# Minibinder mutations against a Yippee domain protein

The target is a Yippee domain-containing protein from Vitrella brassicaformis, possibly a single domain of it. The site is made largely of strands, bordered by loops and a short stretch of helix.

Target sequence: MGRLFIQYYDKTTAHRCTTCGTHITAKQLVNWIGVMGQRQPAKNYGDCINVDFSSDFEQTLSSGTYTLRSVYCRVCRNYLGWKYVASGTGDPGNKEKEGTYMLLDDNLEPIEV

Starting binder, a helical protein of 63 residues: DELIEAIVRAAEEGDYERAERLLDELAKEPNFSKRLQELFRAFERRGMGIEFAKIAINFFFNQ

Here is the predicted structure of the unmutated complex.
């Protein structure tokens, strides 16, 4: 019998994958909720659990160049967002993003406050 | 799915302008979050998971 490394948050604060219900993050872990893009709502989180990652890749965004990795639900393999692995610029604001996660609102539930 | 295959094909061909126009159409559909996952899986099946990530981040979230 194998053991599954599935972690849990408090059910009243957890944000769960909309497809499989796996705990991913929690509302108290939100760093900021500013407008990240007009096309899809997303929030920045300080941590998440029960995820897998892609290999690292570089990408230039309007805010700077970063080393990123995609974030997936460990259970159902849904795409959840990305992690800021490293900032490729010296901008201090970009350094604050390192180690944080941008996760899509529409793939997490509940998302209401 | 014709729209998802068209997006993947545009990305394979390097026609990112066409891919973005088609992504606009996908983004107008109901249940877009489900459609985005279907698009992701189509890219993954072709070994294009990183290409999907770059396109998605740039198109949907580049602020």
């Amino acid at each position: 019998m194998g053991r599954l490394f599935i972690q849990y948050y408090d059910k009243t604060t957890a944000h769960r994958c909309t497809t499989c219900g796996t705990h991913i993050t929690a509302k108290q872990l939100v760093n900021w909720i500013g407008v990240m893009g007009q096309r899809q709502p997303a929030k920045n989180y300080g941590d998440c659990i029960n995820v897998d990652f892609s290999s690292d890749f570089e990408q230039t965004l309007s805010s700077g160049t970063y080393t990123l990795r995609s974030v997936y639900c460990r259970v159902c393999r849904n795409y959840l967002g990305w992690k800021y692995v490293a900032s490729g610029t010296g901008d201090p604001g970009n350094k604050e993003k390192e180690g944080t996660y941008m996760l899509l609102d529409d793939n997490l539930e509940p998302i209401e406050v | 799915d014709e729209l998802i295959e068209a997006i993947v094909r545009a990305a394979e061909e390097g026609d990112y302008e066409r891919a973005e126009r088609l992504l606009d159409e996908l983004a107008k559909e109901p249940n877009f979050s489900k459609r985005l996952q279907e698009l992701f899986r189509a890219f993954e099946r072709r070994g294009m998971g990183i290409e999907f990530a770059k396109i998605a981040i740039n198109f949907f979230f580049n602020q």

All structures and binding effects described here come from computation, and none has been measured. Each mutant is built on the running best and compared with it, beginning with the starting binder.

## 1. Ile57Val and Phe61Gln

In binder helix 4, Ile57 lies against target Phe57, Gln59, Leu61, Leu68 and Trp82, while Phe61 meets target Ala42, Trp82 and Leu104. The mutant scores above the start and becomes the running best, carrying both mutations forward.

Val57 keeps its neighbours except target Phe57. Gln61 touches target Leu61 and Trp82 and hydrogen-bonds to Tyr84. Elsewhere, binder Ala56 reaches target Tyr79, and binder Glu44 forms a salt bridge with target Arg77. Smaller side chains may let the helix settle better, though neither mutation can be credited alone.

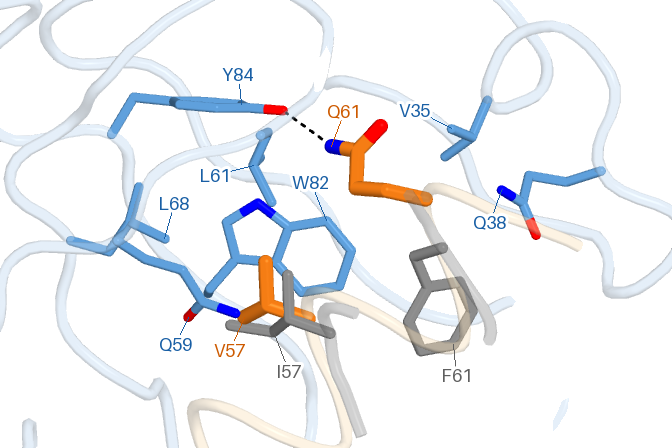
Ile57Val and Phe61Gln near target Leu61, Leu68, Trp82 and Tyr84, with old side chains gray, new ones orange and target residues blue. Here and below, any dashes link polar atoms that lie close in one sampled model; the text counts only contacts that most of the models share.

## 2. Ala53Val and Gln61Arg

Also in helix 4, Ala53 rests on target Phe57, and Gln61 contacts target Leu61, Trp82 and Tyr84. Predicted affinity is far lower, and the mutant is dropped. No reliable bound arrangement emerges, so crowding by either larger side chain is only a guess.

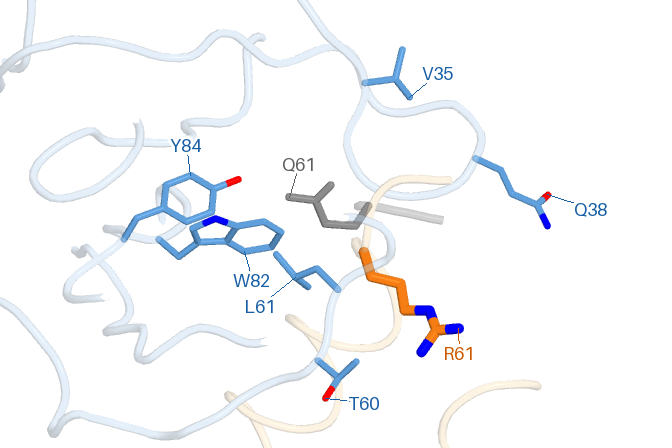
Gln61Arg near target Leu61, Trp82 and Tyr84.

## 3. Phe40Tyr

Phe40, in binder helix 3, leans on target Tyr72 and Tyr79. The mutant scores level with the running best and is not kept. Tyr40 has the same partners, suggesting that the ring does the work and the hydroxyl adds little. Binder Glu44 loses its salt bridge at no evident cost.

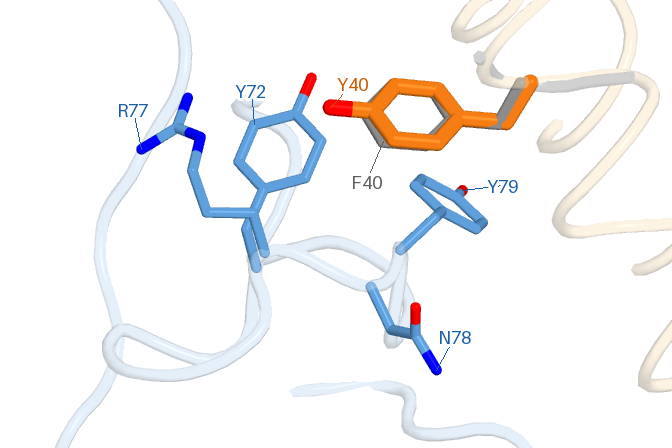
Phe40Tyr beside target Tyr72 and Tyr79.

## 4. Phe40Tyr and Lys54Pro

The same mutation against target Tyr72 and Tyr79 is paired with one at Lys54, which touches target Phe57 and Gln59 and hydrogen-bonds to Gln59 through its backbone. This mutant scores far below the running best.

Pro54 retains the hydrogen bond but stops packing against Gln59, and binder Ile50 leaves target Phe57. Since Phe40Tyr alone is neutral, proline is the likely cause. It lacks an amide hydrogen and probably distorts helix 4.

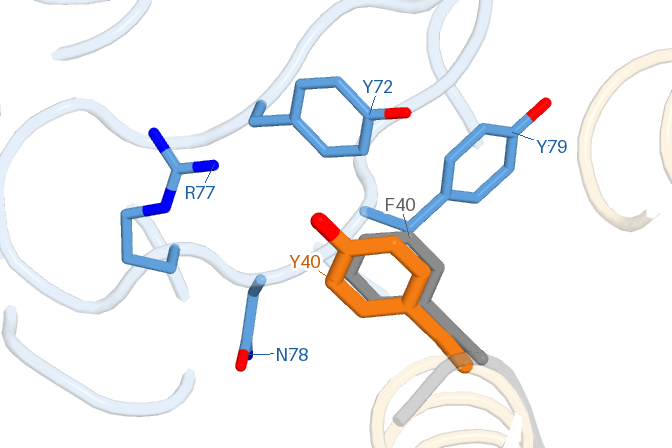
Phe40Tyr with target Tyr72, Arg77, Asn78 and Tyr79.

## 5. Phe59His

Phe59, in helix 4, has no lasting contact with the target in the running best. Predicted affinity is essentially unchanged, and the mutation is left behind. His59 finds no steady partner either, which probably explains why a more polar ring makes so little difference.

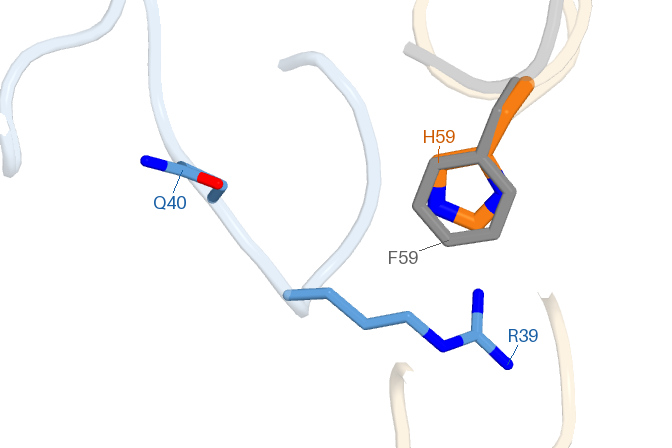
Phe59His with target Arg39 and Gln40.

## 6. Ala27Ser and Ala53Leu

Ala27, in helix 2, has no steady partner, while Ala53 sits on target Phe57. The pair scores below the running best and is discarded.

Ser27 hydrogen-bonds to target Arg39, and Leu53 extends to target Ser70 and Tyr79, but binder Ala56 loses Tyr79. Leucine may prop the helix away from the surface despite its added contacts, although the serine could also contribute.

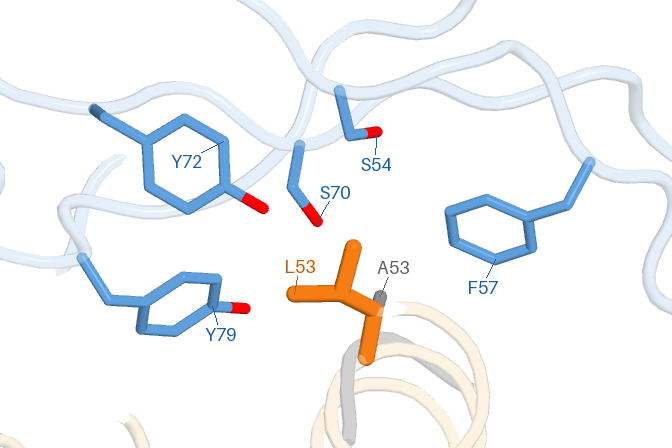
Ala53Leu among target Phe57, Ser70 and Tyr79.

## 7. Glu44Arg

Glu44, in helix 3, forms the salt bridge with target Arg77. With its charge reversed, the mutant scores about the same, so the running best stands. Arg44 has no stable contact, and binder Arg41 loses its hydrogen bond to target Asn78. The salt bridge seems to be worth little, perhaps because water competes for both charges.

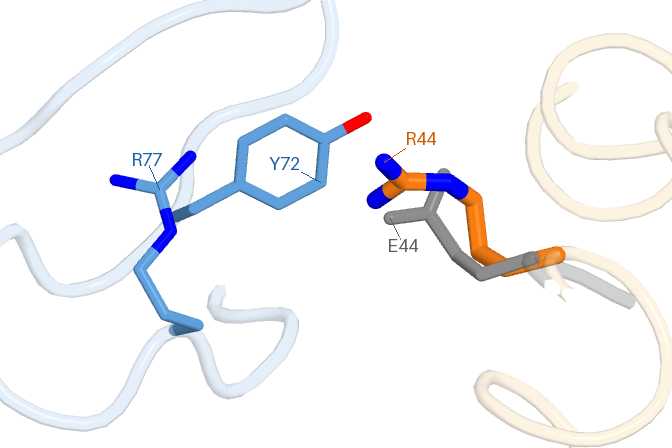
Glu44Arg near target Tyr72 and Arg77.

## 8. Gln37Val and Gln63Leu

Gln37, in helix 3, lies against target Asn78 and Tyr79 and hydrogen-bonds to the Tyr79 backbone and to Asn107. Gln63, at the binder's end, has no regular partner. Predicted affinity is much lower, and neither mutation is kept.

Val37 touches only target Asn78, Leu63 meets target Met36, and binder Gln61 loses its bond to target Tyr84. Valine cannot replace the amide's hydrogen bonds, a plausible cause that this pair does not isolate.

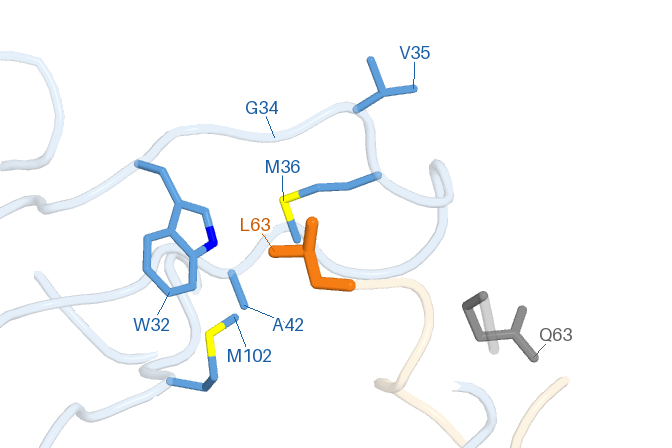
Gln63Leu near target Val35 and Met36, with the old binder laid onto the new pose.

## 9. Val57Tyr

Val57 nestles among target Gln59, Leu61, Leu68 and Trp82. The mutant shows no clear change in predicted affinity and is set aside. Tyr57 reaches the same residues, while binder Gln61 loses target Trp82 and binder Gln37 loses target Asn107. The patch apparently accepts a large ring without rewarding it.

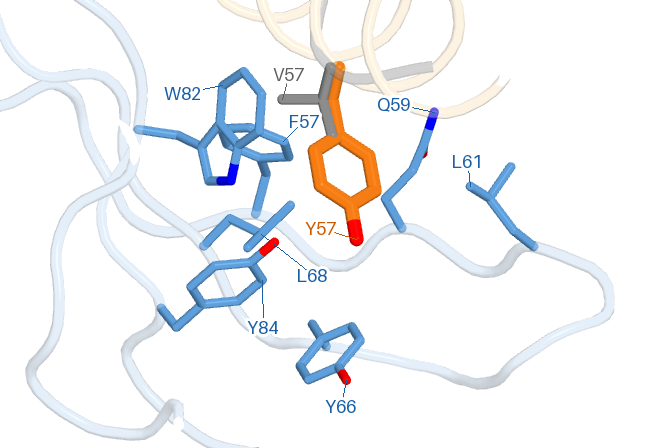
Val57Tyr among target Gln59, Leu61, Leu68 and Trp82.

## 10. Ser33Gln

Ser33, in helix 3, touches target Asp106 and hydrogen-bonds to its backbone and to Asn107. The mutant scores on a par with the running best, which stays. Gln33 still touches Asp106 and bonds to Asn107, but trades the backbone bond for one to target Thr18. This looks like an even exchange of polar partners.

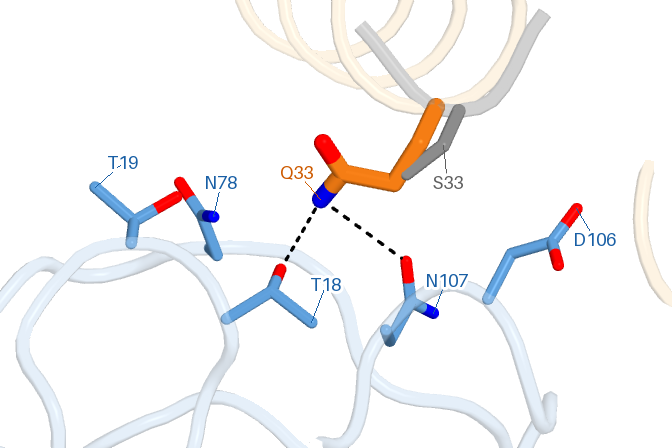
Ser33Gln with target Thr18, Asp106 and Asn107.

## 11. Phe59Leu and Phe60Glu

Phe59 has no steady partner, whereas its neighbour Phe60 now covers target Trp82 and Leu104. Predicted affinity is lower, so the mutant is dropped.

Leu59 only grazes target Gly37, Gln40 and Leu104. Glu60 keeps Trp82 but loses Leu104, and binder Gln61 parts from target Trp82 and Tyr84. Position 59 tolerates histidine, so the likelier problem is a carboxylate replacing a ring on a hydrophobic surface.

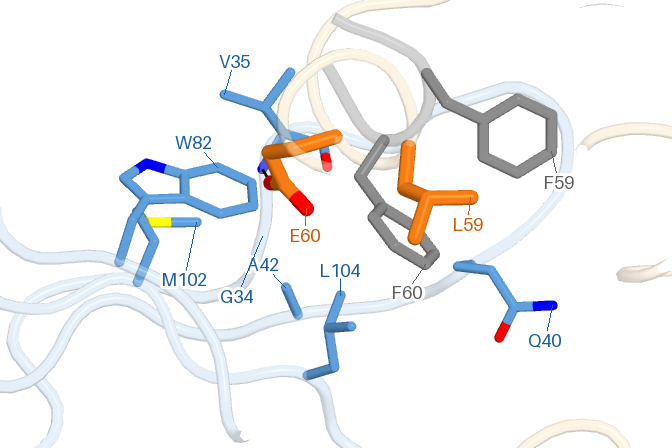
Phe59Leu and Phe60Glu near target Gln40, Trp82 and Leu104.

## 12. Asp24Arg and Gln37Ala

Asp24, in helix 2, has no persistent contact in the running best, while Gln37 engages target Asn78, Tyr79 and Asn107. The mutant scores below the running best and goes no further.

Arg24 finds no partner, and Ala37 merely brushes Asn78. As with valine, the hydrogen bonds from position 37 vanish, which suggests that the glutamine matters, though both tests include another mutation.

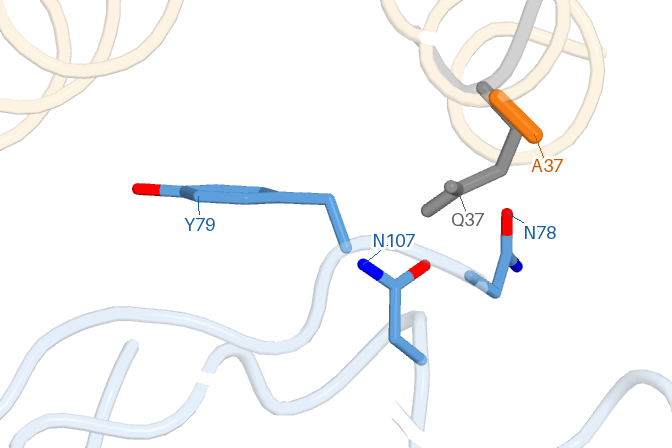
Gln37Ala with target Asn78, Tyr79 and Asn107.

## 13. Gln61Ala

Gln61 touches target Leu61 and Trp82 and hydrogen-bonds to Tyr84. Trimming it leaves predicted affinity about where it was, and glutamine stays. Ala61 keeps only Trp82, while binder Phe59 picks up target Arg39. The Tyr84 bond therefore seems dispensable and is unlikely to explain the first mutant's gain.

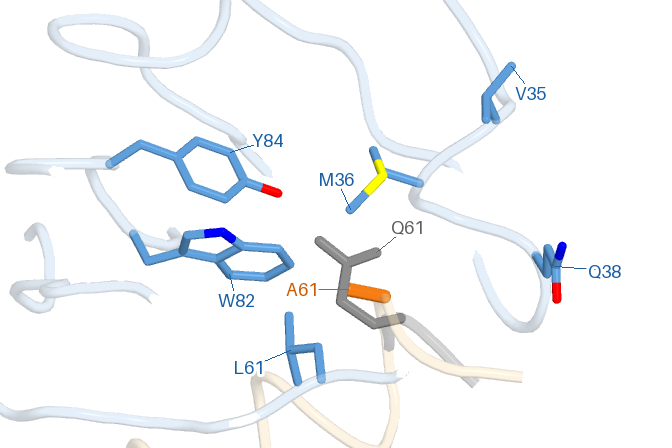
Gln61Ala near target Leu61, Trp82 and Tyr84.

## 14. Ala53Leu and Lys54Arg

Both original residues touch target Phe57, and Lys54 also engages target Gln59. This combination scores far below the running best and is discarded.

Arg54 preserves lysine's contacts, while Leu53 reaches on to target Leu68 and Arg69. Binder Ala56 again loses target Tyr79, and binder Val57 loses target Gln59. Every mutant that enlarges position 53 fares worse, suggesting tight space there, although none changes that position alone.

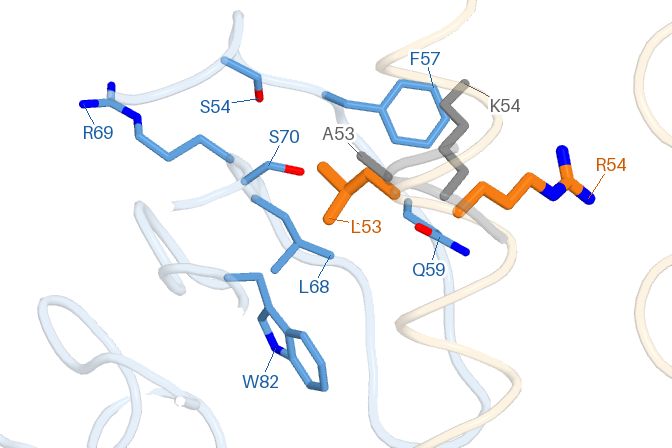
Ala53Leu and Lys54Arg near target Phe57, Gln59, Leu68 and Arg69.

## 15. Leu36Ala and Ile50Met

Leu36, in helix 3, lightly touches target Leu104 and Asn107, and Ile50, in helix 4, rests on target Phe57. Predicted affinity comes out lower, and the running best is retained.

Ala36 loses touch with the target, Met50 adds target Ser55, and binder Gln61 loses target Trp82 and Tyr84. The contacts do not settle the cause, but removing leucine might loosen the packing between the binder's helices.

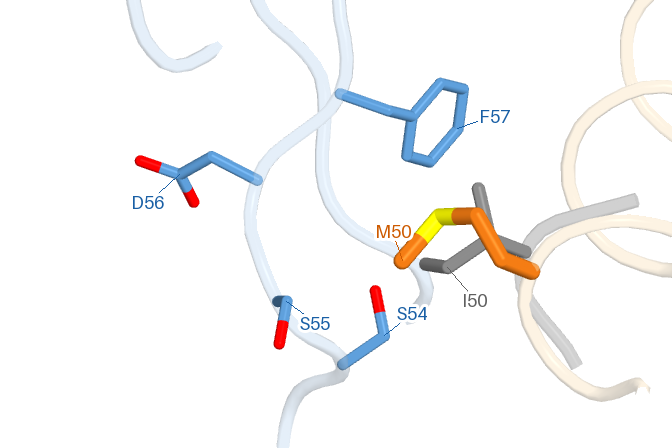
Ile50Met beside target Ser55 and Phe57.

## 16. Lys28Arg

Lys28, in helix 2, makes no steady contact with the target. The mutant scores above the running best and takes its place.

Arg28 sits near target Arg39, a pairing of like charges that does not explain the gain. Binder Ala27 gains a backbone hydrogen bond to target Gln40, which binder Gln63 now touches too, while the bonds to target Tyr84 and from binder Gln37 to target Asn107 lapse. The benefit may come indirectly from a better fit around Gln40.

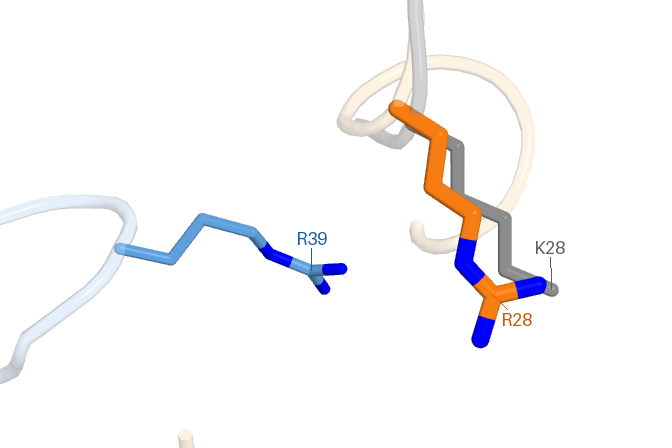
Lys28Arg near target Arg39.

## 17. Glu44Phe and Val57Ala

Glu44 has no steady partner in the new running best, while Val57 contacts target Gln59, Leu61, Leu68 and Trp82. Predicted affinity is far lower, and the mutant is dropped.

Phe44 finds no partner, and Ala57 keeps only Trp82. Binder Gln61 gains hydrogen bonds to target Ser62, but binder Ala27 and Gln63 lose target Gln40. Since position 44 tolerates arginine, the likelier cause is that alanine leaves the hydrophobic patch underfilled.

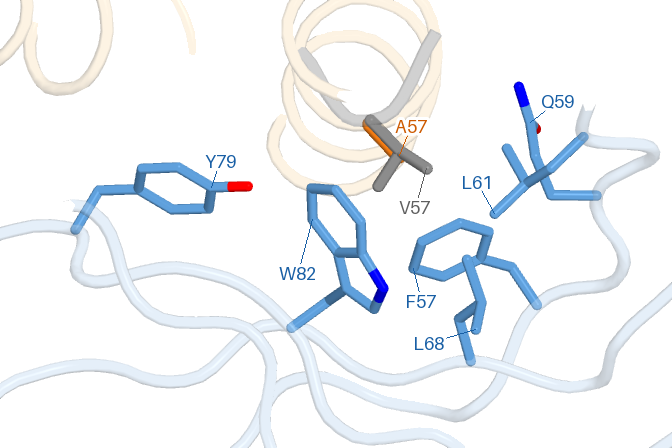
Val57Ala with target Gln59, Leu61, Leu68 and Trp82.

## What this target wants

The best design overall is mutant 16, which carries Lys28Arg, Ile57Val and Phe61Gln. It scores far above the start, and its interface is predicted with confidence.

Final sequence: DELIEAIVRAAEEGDYERAERLLDELAREPNFSKRLQELFRAFERRGMGIEFAKIAVNFFQNQ

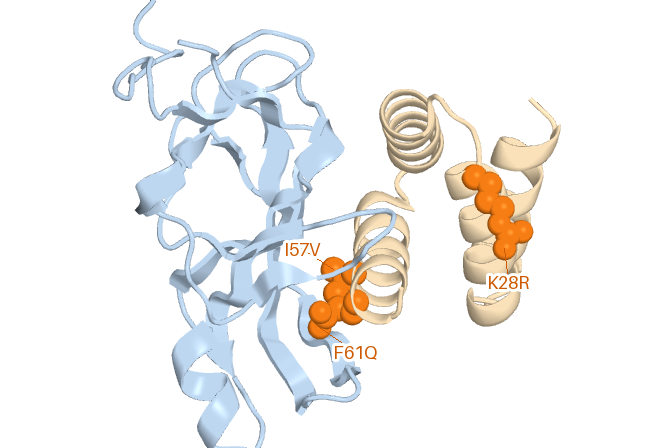
The final complex, with the target pale blue, the binder pale orange and side chains that differ from the start as orange spheres.

The predictions favor an interface carried by binder helices 3 and 4, although much of the evidence comes from paired mutations. On helix 4, they favor Ile50 and a small Ala53 against target Phe57, a helix-compatible residue such as lysine at 54, and Phe60 over target Trp82 and Leu104. Position 57 appears to need enough nonpolar bulk to reach target Leu61 and Leu68, which valine or tyrosine supplies. Glutamine or alanine serves at 61.

On helix 3, they favor Gln37 bonding to the backbone of target Tyr79, with an aromatic ring at 40 against target Tyr72 and Tyr79. Leu36 is worth retaining, and positions 33, 44 and 59 tolerate the single mutations tried. On helix 2, arginine is preferred to lysine at 28, for uncertain reasons.

The changes to avoid are bulk at 53, proline at 54, alanine at 57, an acidic residue at 60 and loss of the amide at 37. Extra contacts alone are a poor guide to higher predicted affinity here.